Side-chain substitutions in a minibinder against a Burkholderiales AMP-binding protein

The target, an AMP-binding protein from Burkholderiales or one domain of it, has the sequence MQTPARPHFQFWPKRLPTAIVLPETSLWANLEVSALRYADKAAIRYFGNAITFRELEAQATALAGWLQQEAGVKKGDRVLLYMQNCPQFIVSYYAILRADAVVVPVNPMNRAEEFKHYVTDAQARVAIFTADLAAGVGQAQAELAPAERLQHLLVTQYADALPPAHAHPED

The starting design is an 85-residue minibinder with the sequence GDDDDVELDADEFVEFVEENGGDLKAIADYLEYILERYVRSEGDFEELKEFFDELEDRFEDDEKINVLISTFKMIFMVLYRFFRN

The predicted pose of the binder on its target:
Amino acid sequence: MQTPARPHFQFWPKRLPTAIVLPETSLWANLEVSALRYADKAAIRYFGNAITFRELEAQATALAGWLQQEAGVKKGDRVLLYMQNCPQFIVSYYAILRADAVVVPVNPMNRAEEFKHYVTDAQARVAIFTADLAAGVGQAQAELAPAERLQHLLVTQYADALPPAHAHPED
Amino acid sequence: GDDDDVELDADEFVEFVEENGGDLKAIADYLEYILERYVRSEGDFEELKEFFDELEDRFEDDEKINVLISTFKMIFMVLYRFFRN
């Protein structure tokens, strides 16, 4: 399993070592240890929300299972992660790691044109994104050559159902 | 109000595509609008599936528009399955 540079270590308790040299699977193993030792402690705090280490591990495991079983993600596959910085971003990040895949984050401010370049540059076959980005993903798919297209699209809930930078007003 | 029922009309979609000269961005925006409103209103899965199936047939000879339609169909199928799991 390939992992990107330590993008999540700032969320873990400071008393756990985050800079030790470990095998590539060790980032997931560190989450497992934290979920065992600190199950009910907050792993993520975001605009009045908290996700415990137990919840993070459980959600990431479930999504990883879906990635492997429904989307066919295999070891070393590159998975685009196209959504805002939110709890689901972190869950998806660990899910990709749990699935033994490589995370390729894409800034959600990118439009279809820029997104296409990430697809081809990463040679990615899989993307995880929030439903509010569906138009850009769809346009990019249509414009890409058949051989360059994403093979699996994993859409999560709409971004306004996630804890964003501002509150979800009642509509 | 209960006026959030989205009427799924393939002839309207075809007219929209023609009026916009097959512009892929405009079509993608239109499909996103339909999908978002239908999913948020918890619309009938089979009606939306039949709508996309009909669109795929209507545009089988336009490769890029057909890819757009098929992509949105896959997105909606995942949204319904993923939320239930």

The site comprises a helical stretch of the target rich in small residues (Ala131, Ala134, Ala135, Gly138 and Ala142), hydrophobic strand residues (Phe129, Leu153 and Val155) and a loop bearing Arg149. The binder meets it with helices 2 and 4. All structures and binding outcomes are computed predictions, not measurements. Each round is compared with the parent sequence, the best design so far. Substituted residues always belong to the binder, and their contact partners to the target.

Round 1 puts glutamine in place of Arg40, arginine in place of Lys64, asparagine in place of Val67 and leucine in place of Ile75. Arg40 pairs with target Asp160, Lys64 hydrogen-bonds to the Ala142 backbone, Val67 touches Gln141, Ala142 and Arg149, and Ile75 touches Phe129, Ala134 and Val155. The variant is predicted to bind far less strongly. No reliable pose emerges, and no single substitution can be blamed.

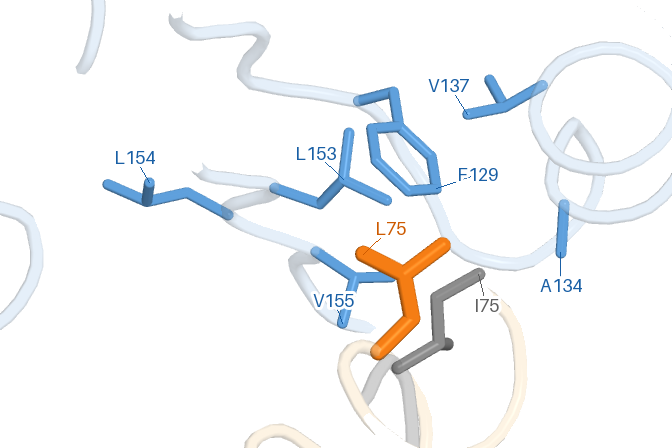
Leucine (orange) in place of Ile75 (gray), overlaid on the parent pose, with target residues including Phe129, Ala134 and Val155 in blue. These views use one predicted model apiece and draw its polar contacts as dashes; the discussion ignores those that don't recur across predictions.

Round 2 puts tyrosine in place of Phe45, a helix 3 residue without lasting target contact. Predicted affinity falls sharply. Tyrosine also stays off the target, and a new contact between binder Leu24 and target Glu143 does not explain the loss.

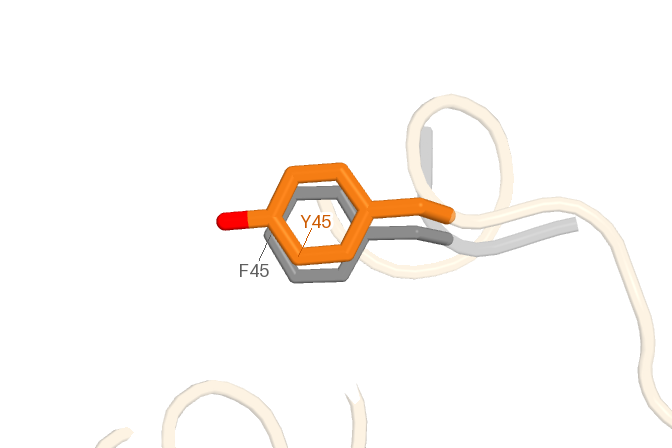
Tyrosine in place of Phe45, with the parent overlaid on the new pose and no target residue nearby.

Round 3 puts glutamate in place of Asp57, also in helix 3 and off the interface. The substitution is predicted to reduce affinity. Glutamate gains no steady contact, so the cause is unclear.

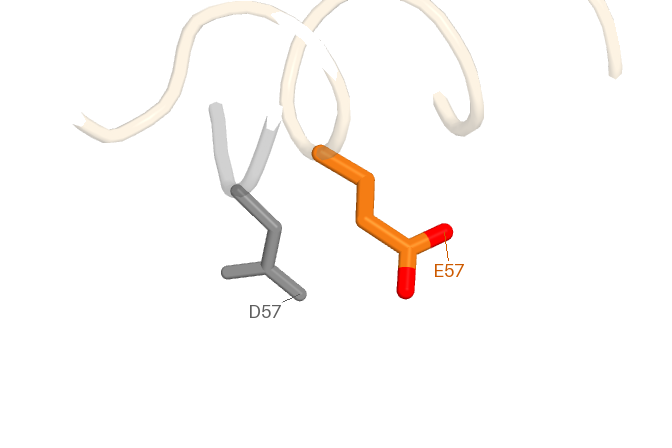
Glutamate in place of Asp57, with no target residue nearby.

Round 4 puts alanine in place of Glu32 in helix 2, with threonine in place of Val67, glutamine in place of Val78 and glutamine in place of Arg84 in helix 4. Glu32 touches target Ala135, Val67 meets Gln141, Ala142 and Arg149, Val78 touches Val155, and Arg84 has no steady partner. Modelled binding improves, and this variant becomes the parent sequence.

Ala32 still touches Ala135, and Gln84 remains free. Thr67 keeps valine's branched shape and packing while adding a hydrogen bond to Arg149. Gln78 lies against Leu154 and Val155 and hydrogen-bonds to the backbone of Leu153 and Val155. These added bonds plausibly contribute, although no substitution is isolated.

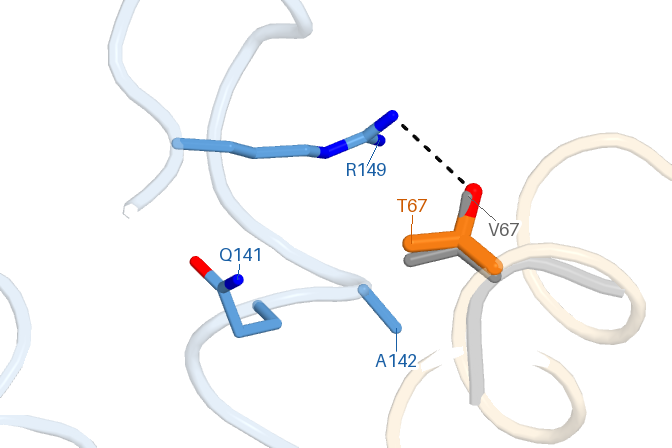
Threonine in place of Val67, beside target Gln141, Ala142 and Arg149.

Round 5 puts tyrosine in place of Leu24, isoleucine in place of Arg40, tryptophan in place of Lys64 and methionine in place of Phe72. Leu24 touches target Ala142 and Glu143, Phe72 covers Ala134, Ala135 and Gly138, and the other two only graze the target. The variant is expected to bind much more weakly. Its pose is uncertain, leaving the cause unresolved.

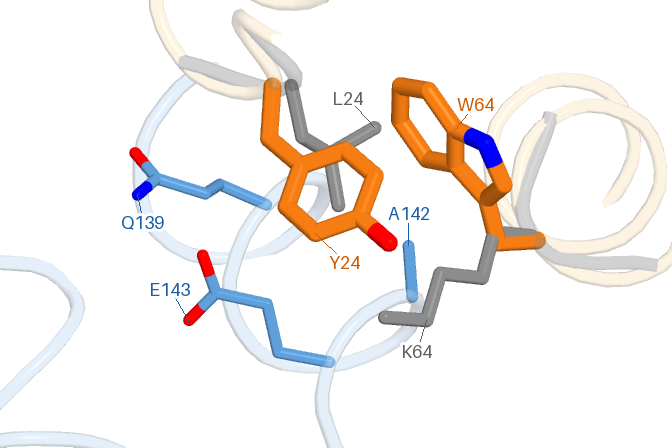
Tyrosine in place of Leu24 and tryptophan in place of Lys64, overlaid on the parent pose near target Gln139, Ala142 and Glu143.

Round 6 puts tryptophan in place of Phe72, the helix 4 residue over target Ala134, Ala135 and Gly138. Computed affinity drops steeply, with no dependable pose. These small residues let a phenyl ring approach the target helix closely, and the larger indole probably does not fit the same space.

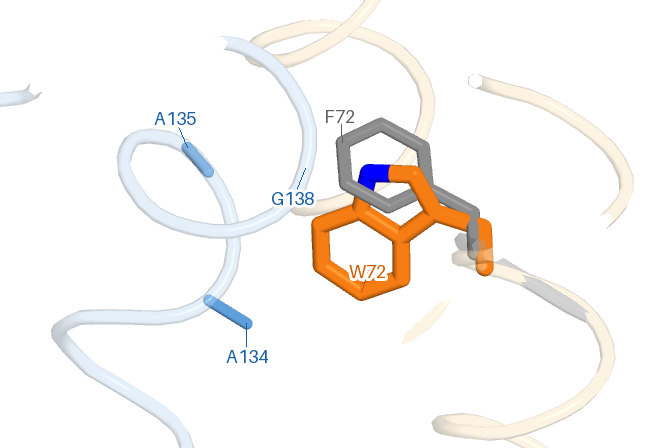
Tryptophan in place of Phe72, beside target Ala134, Ala135 and Gly138.

Round 7 puts tyrosine in place of Phe76, glutamate in place of Gln78, alanine in place of Leu79 and asparagine in place of Phe82. Phe76 touches target Ala134, Gln78 bonds to the strand backbone, Leu79 touches Ala131 and Val155, and Phe82 grazes Val155 and Thr156. The set is predicted to reduce affinity. The binder shifts, with Glu78 hydrogen-bonding to Trp66 and His152, and Asn82 to Trp66, while Tyr76 and Ala79 make little or no contact. The new bonds apparently do not repay the lost packing and backbone bonds.

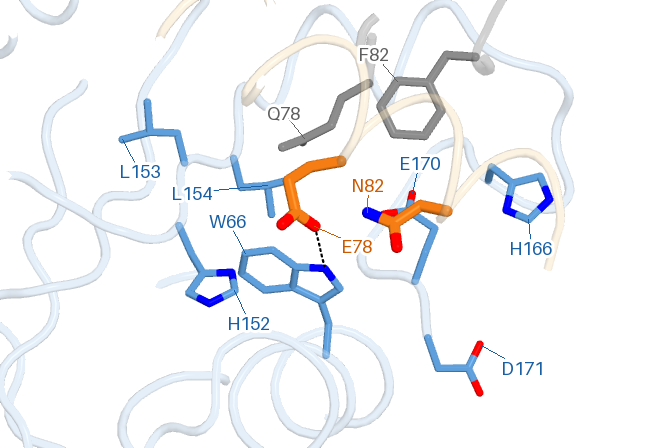
Glutamate in place of Gln78 and asparagine in place of Phe82, near target Trp66, His152 and Leu153.

Round 8 puts methionine in place of Gln78, which bonds to the backbone of target Leu153 and Val155. Modelled binding is severely impaired, and the pose is unreliable. Methionine has similar reach but no amide, suggesting that the hydrogen bonds matter.

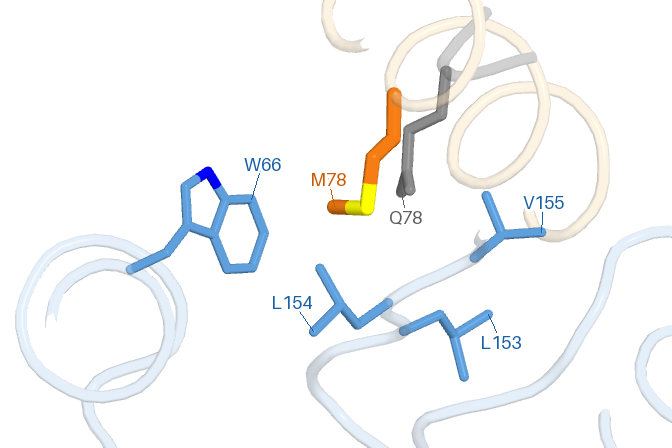
Methionine in place of Gln78, near target Trp66, Leu153, Leu154 and Val155.

Round 9 puts threonine in place of the same strand-bonding Gln78. The variant is predicted to bind far less strongly and cannot be placed with confidence. Threonine is polar but probably too short to make both bonds. That explanation may be partial, since the starting design docks with valine here.

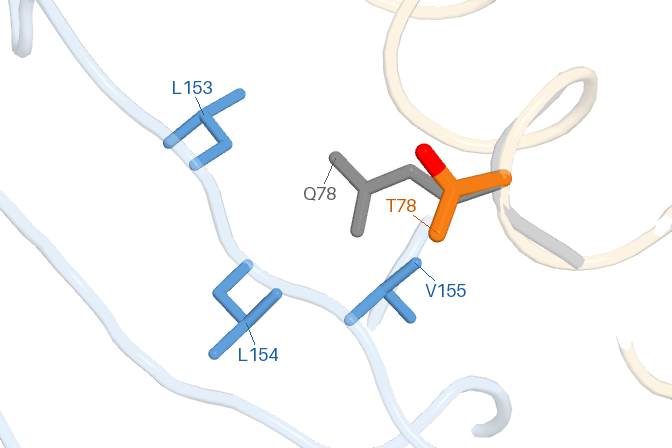
Threonine in place of Gln78, overlaid on the parent pose beside target Leu153, Leu154 and Val155.

Round 10 puts methionine in place of Phe83, which brushes target Gln157 from the end of helix 4. Predicted affinity stays about level, and the parent sequence is kept. Methionine makes no lasting contact, so this position seems to contribute little.

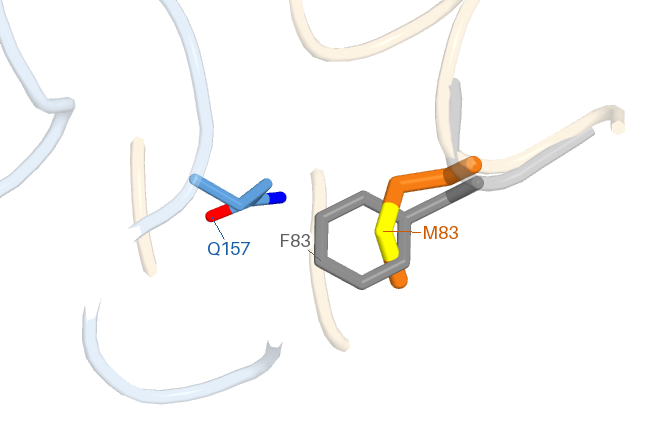
Methionine in place of Phe83, near target Gln157.

Round 11 puts isoleucine in place of Leu24, glutamine in place of Ala32, methionine in place of Thr67 and phenylalanine in place of Leu79. The old residues' target partners include Ala142, Ala135, Arg149 and Val155, respectively. The set is predicted to reduce affinity greatly. In a shifted pose, Gln32 bonds to the backbone of Asp132 and Ala135, but Ile24 leaves Ala142, Met67 packs without bonding to Arg149, and Phe79 trades Val155 for Gln157 and Tyr158. The added bulk may unseat the binder.

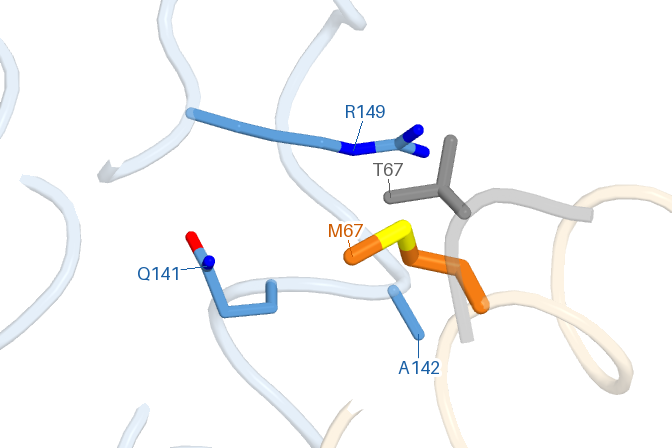
Methionine in place of Thr67, beside target Gln141, Ala142 and Arg149.

Round 12 puts isoleucine in place of Met74, a helix 4 residue resting on target Leu153. Modelled binding improves, and the variant becomes the parent sequence. Isoleucine only grazes Leu153, so contacts do not explain the gain. One possibility is that a less flexible side chain costs less to immobilize.

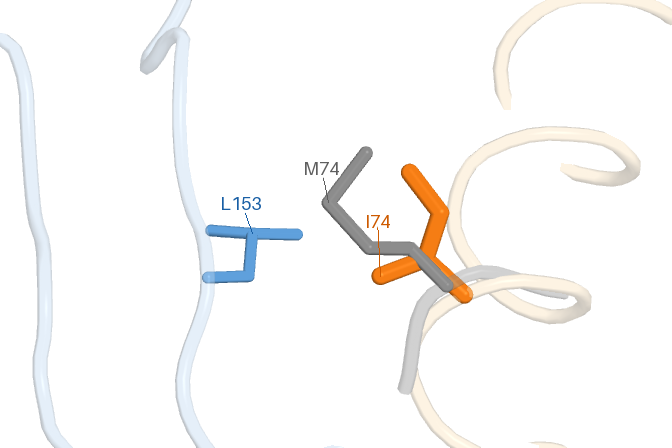
Isoleucine in place of Met74, beside target Leu153.

Round 13 puts glutamine in place of Glu63, glycine in place of Thr67, serine in place of Thr71 and tryptophan in place of Phe72. Glu63 forms a salt bridge and Thr67 a hydrogen bond with target Arg149, Thr71 touches Gln141, and Phe72 covers the small helical residues. The variant is expected to bind much more weakly. No trustworthy pose results. Tryptophan could suffice for this, as in round 6, so the other effects remain unknown.

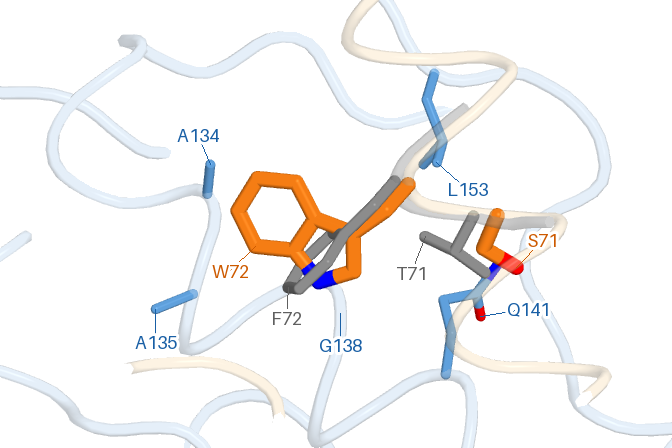
Tryptophan in place of Phe72 and serine in place of Thr71, overlaid on the parent pose near target Ala134, Gly138 and Gln141.

Round 14 puts asparagine in place of Thr71, tyrosine in place of Phe72, methionine in place of Ile75 and phenylalanine in place of Gln78. Thr71 and Phe72 face the target helix, Ile75 spans Phe129, Ala134, Leu153 and Val155, and Gln78 bonds to the strand. Computed affinity falls sharply, and the pose is doubtful. Losing the Gln78 amide is a likely contributor, given rounds 8 and 9.

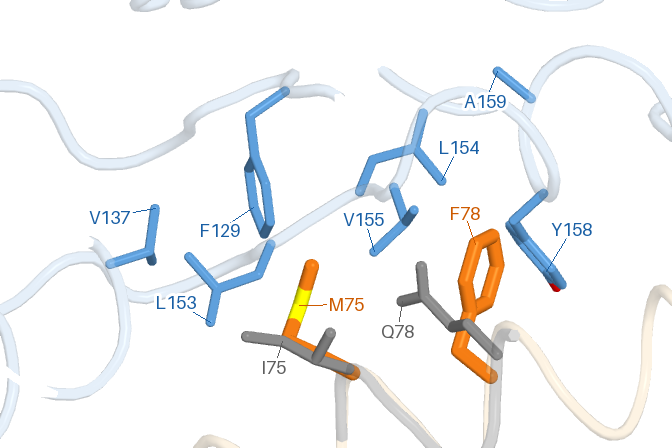
Phenylalanine in place of Gln78 and methionine in place of Ile75, overlaid on the parent pose near target Phe129, Leu153 and Val155.

Round 15 puts glutamate in place of Leu24, serine in place of Glu63, proline in place of Leu68 and isoleucine in place of Leu79. The old residues' target partners include Glu143, Arg149, Gly138 and Val155, respectively. The set is predicted to lower affinity greatly, and yields no reliable pose. Proline may distort helix 4, Glu24 may repel Glu143, and serine cannot form a salt bridge, but these effects cannot be separated.

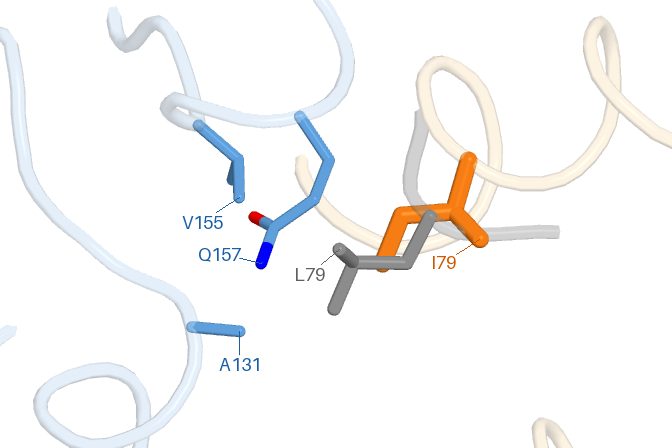
Isoleucine in place of Leu79, overlaid on the parent pose beside target Ala131, Val155 and Gln157.

Round 16 puts glutamine in place of Leu24, valine in place of Ile74, leucine in place of Ile75 and lysine in place of Gln78. Leu24 touches target Ala142 and Glu143, while the others meet the strand around Leu153. Modelled binding is severely impaired. The binder shifts, Gln24 and Val74 make no steady contact, Leu75 keeps only Leu153, and Lys78 skims Gln151 and Leu153. The bonds to the strand and to Arg149 disappear, probably weakening both ends of the interface.

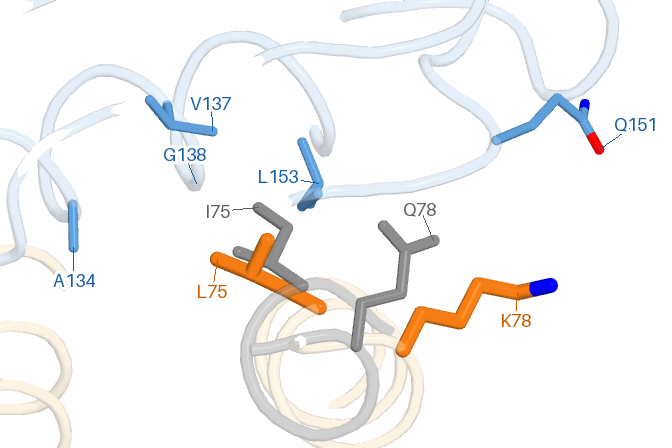
Leucine in place of Ile75 and lysine in place of Gln78, with the parent overlaid on the new pose near target Ala134, Gln151 and Leu153.

Round 17 puts proline in place of Leu24, methionine in place of Leu68, tyrosine in place of Phe72 and leucine in place of Ile74. Leu24, Leu68 and Phe72 lie along the target helix, and Ile74 grazes Leu153. The variant is predicted to bind far less strongly, with no settled pose. A proline in helix 2 or a hydroxyl against the nonpolar patch could be responsible, though neither is tested alone.

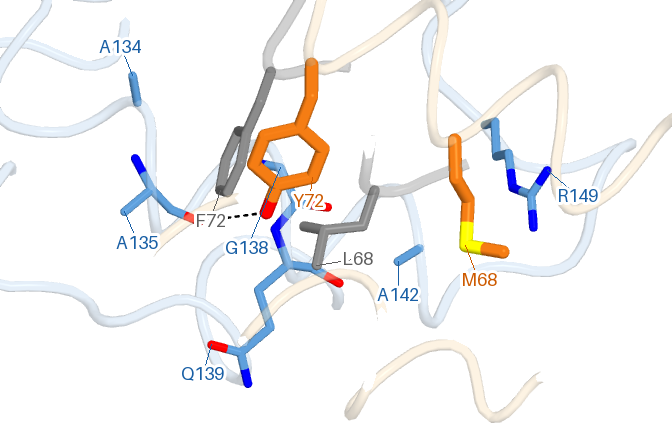
Tyrosine in place of Phe72 and methionine in place of Leu68, near target Ala134, Ala135, Gly138 and Ala142.

The best design carries Ala32, Thr67, Gln78 and Gln84 from round 4 and Ile74 from round 12. It has a confidently modelled interface and is predicted to bind more strongly than the start. Its sequence is GDDDDVELDADEFVEFVEENGGDLKAIADYLAYILERYVRSEGDFEELKEFFDELEDRFEDDEKINTLISTFKIIFMQLYRFFQN

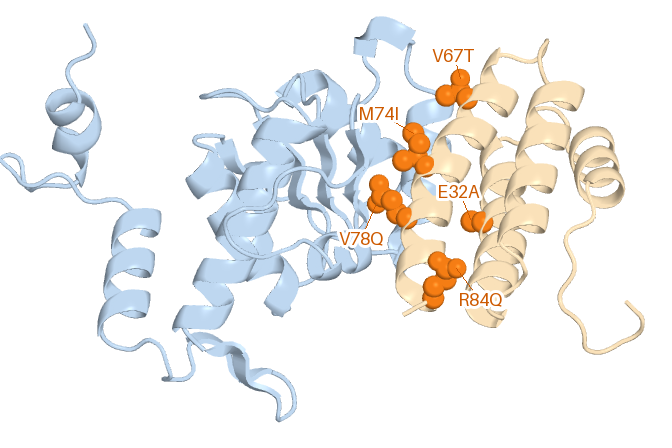
The final complex, with the target pale blue, the binder pale orange and side chains that differ from the start as orange spheres.

The predictions favor a binder whose helix 4 presents a hydrophobic center with a polar anchor at each end. In the center, binder Leu68 and Phe72 cover the target's small helical residues, while Ile75 and Leu79 bridge helix and strand. At one end, binder Glu63 and Thr67 offer a negative charge and a hydroxyl to target Arg149. At the other, binder Gln78 offers a long, neutral amide to the target's strand backbone. Helix 2 adds packing through Leu24, Ala28 and Ala32.

Single substitutions support glutamine over methionine or threonine at binder position 78, phenylalanine over tryptophan at 72, and isoleucine over methionine at 74, while position 83 tolerates methionine. The other preferences rest on contacts and grouped substitutions. The predictions argue against enlarging Phe72, removing the Gln78 amide, or assuming that conservative changes away from the interface, as at binder Phe45 and Asp57, are harmless.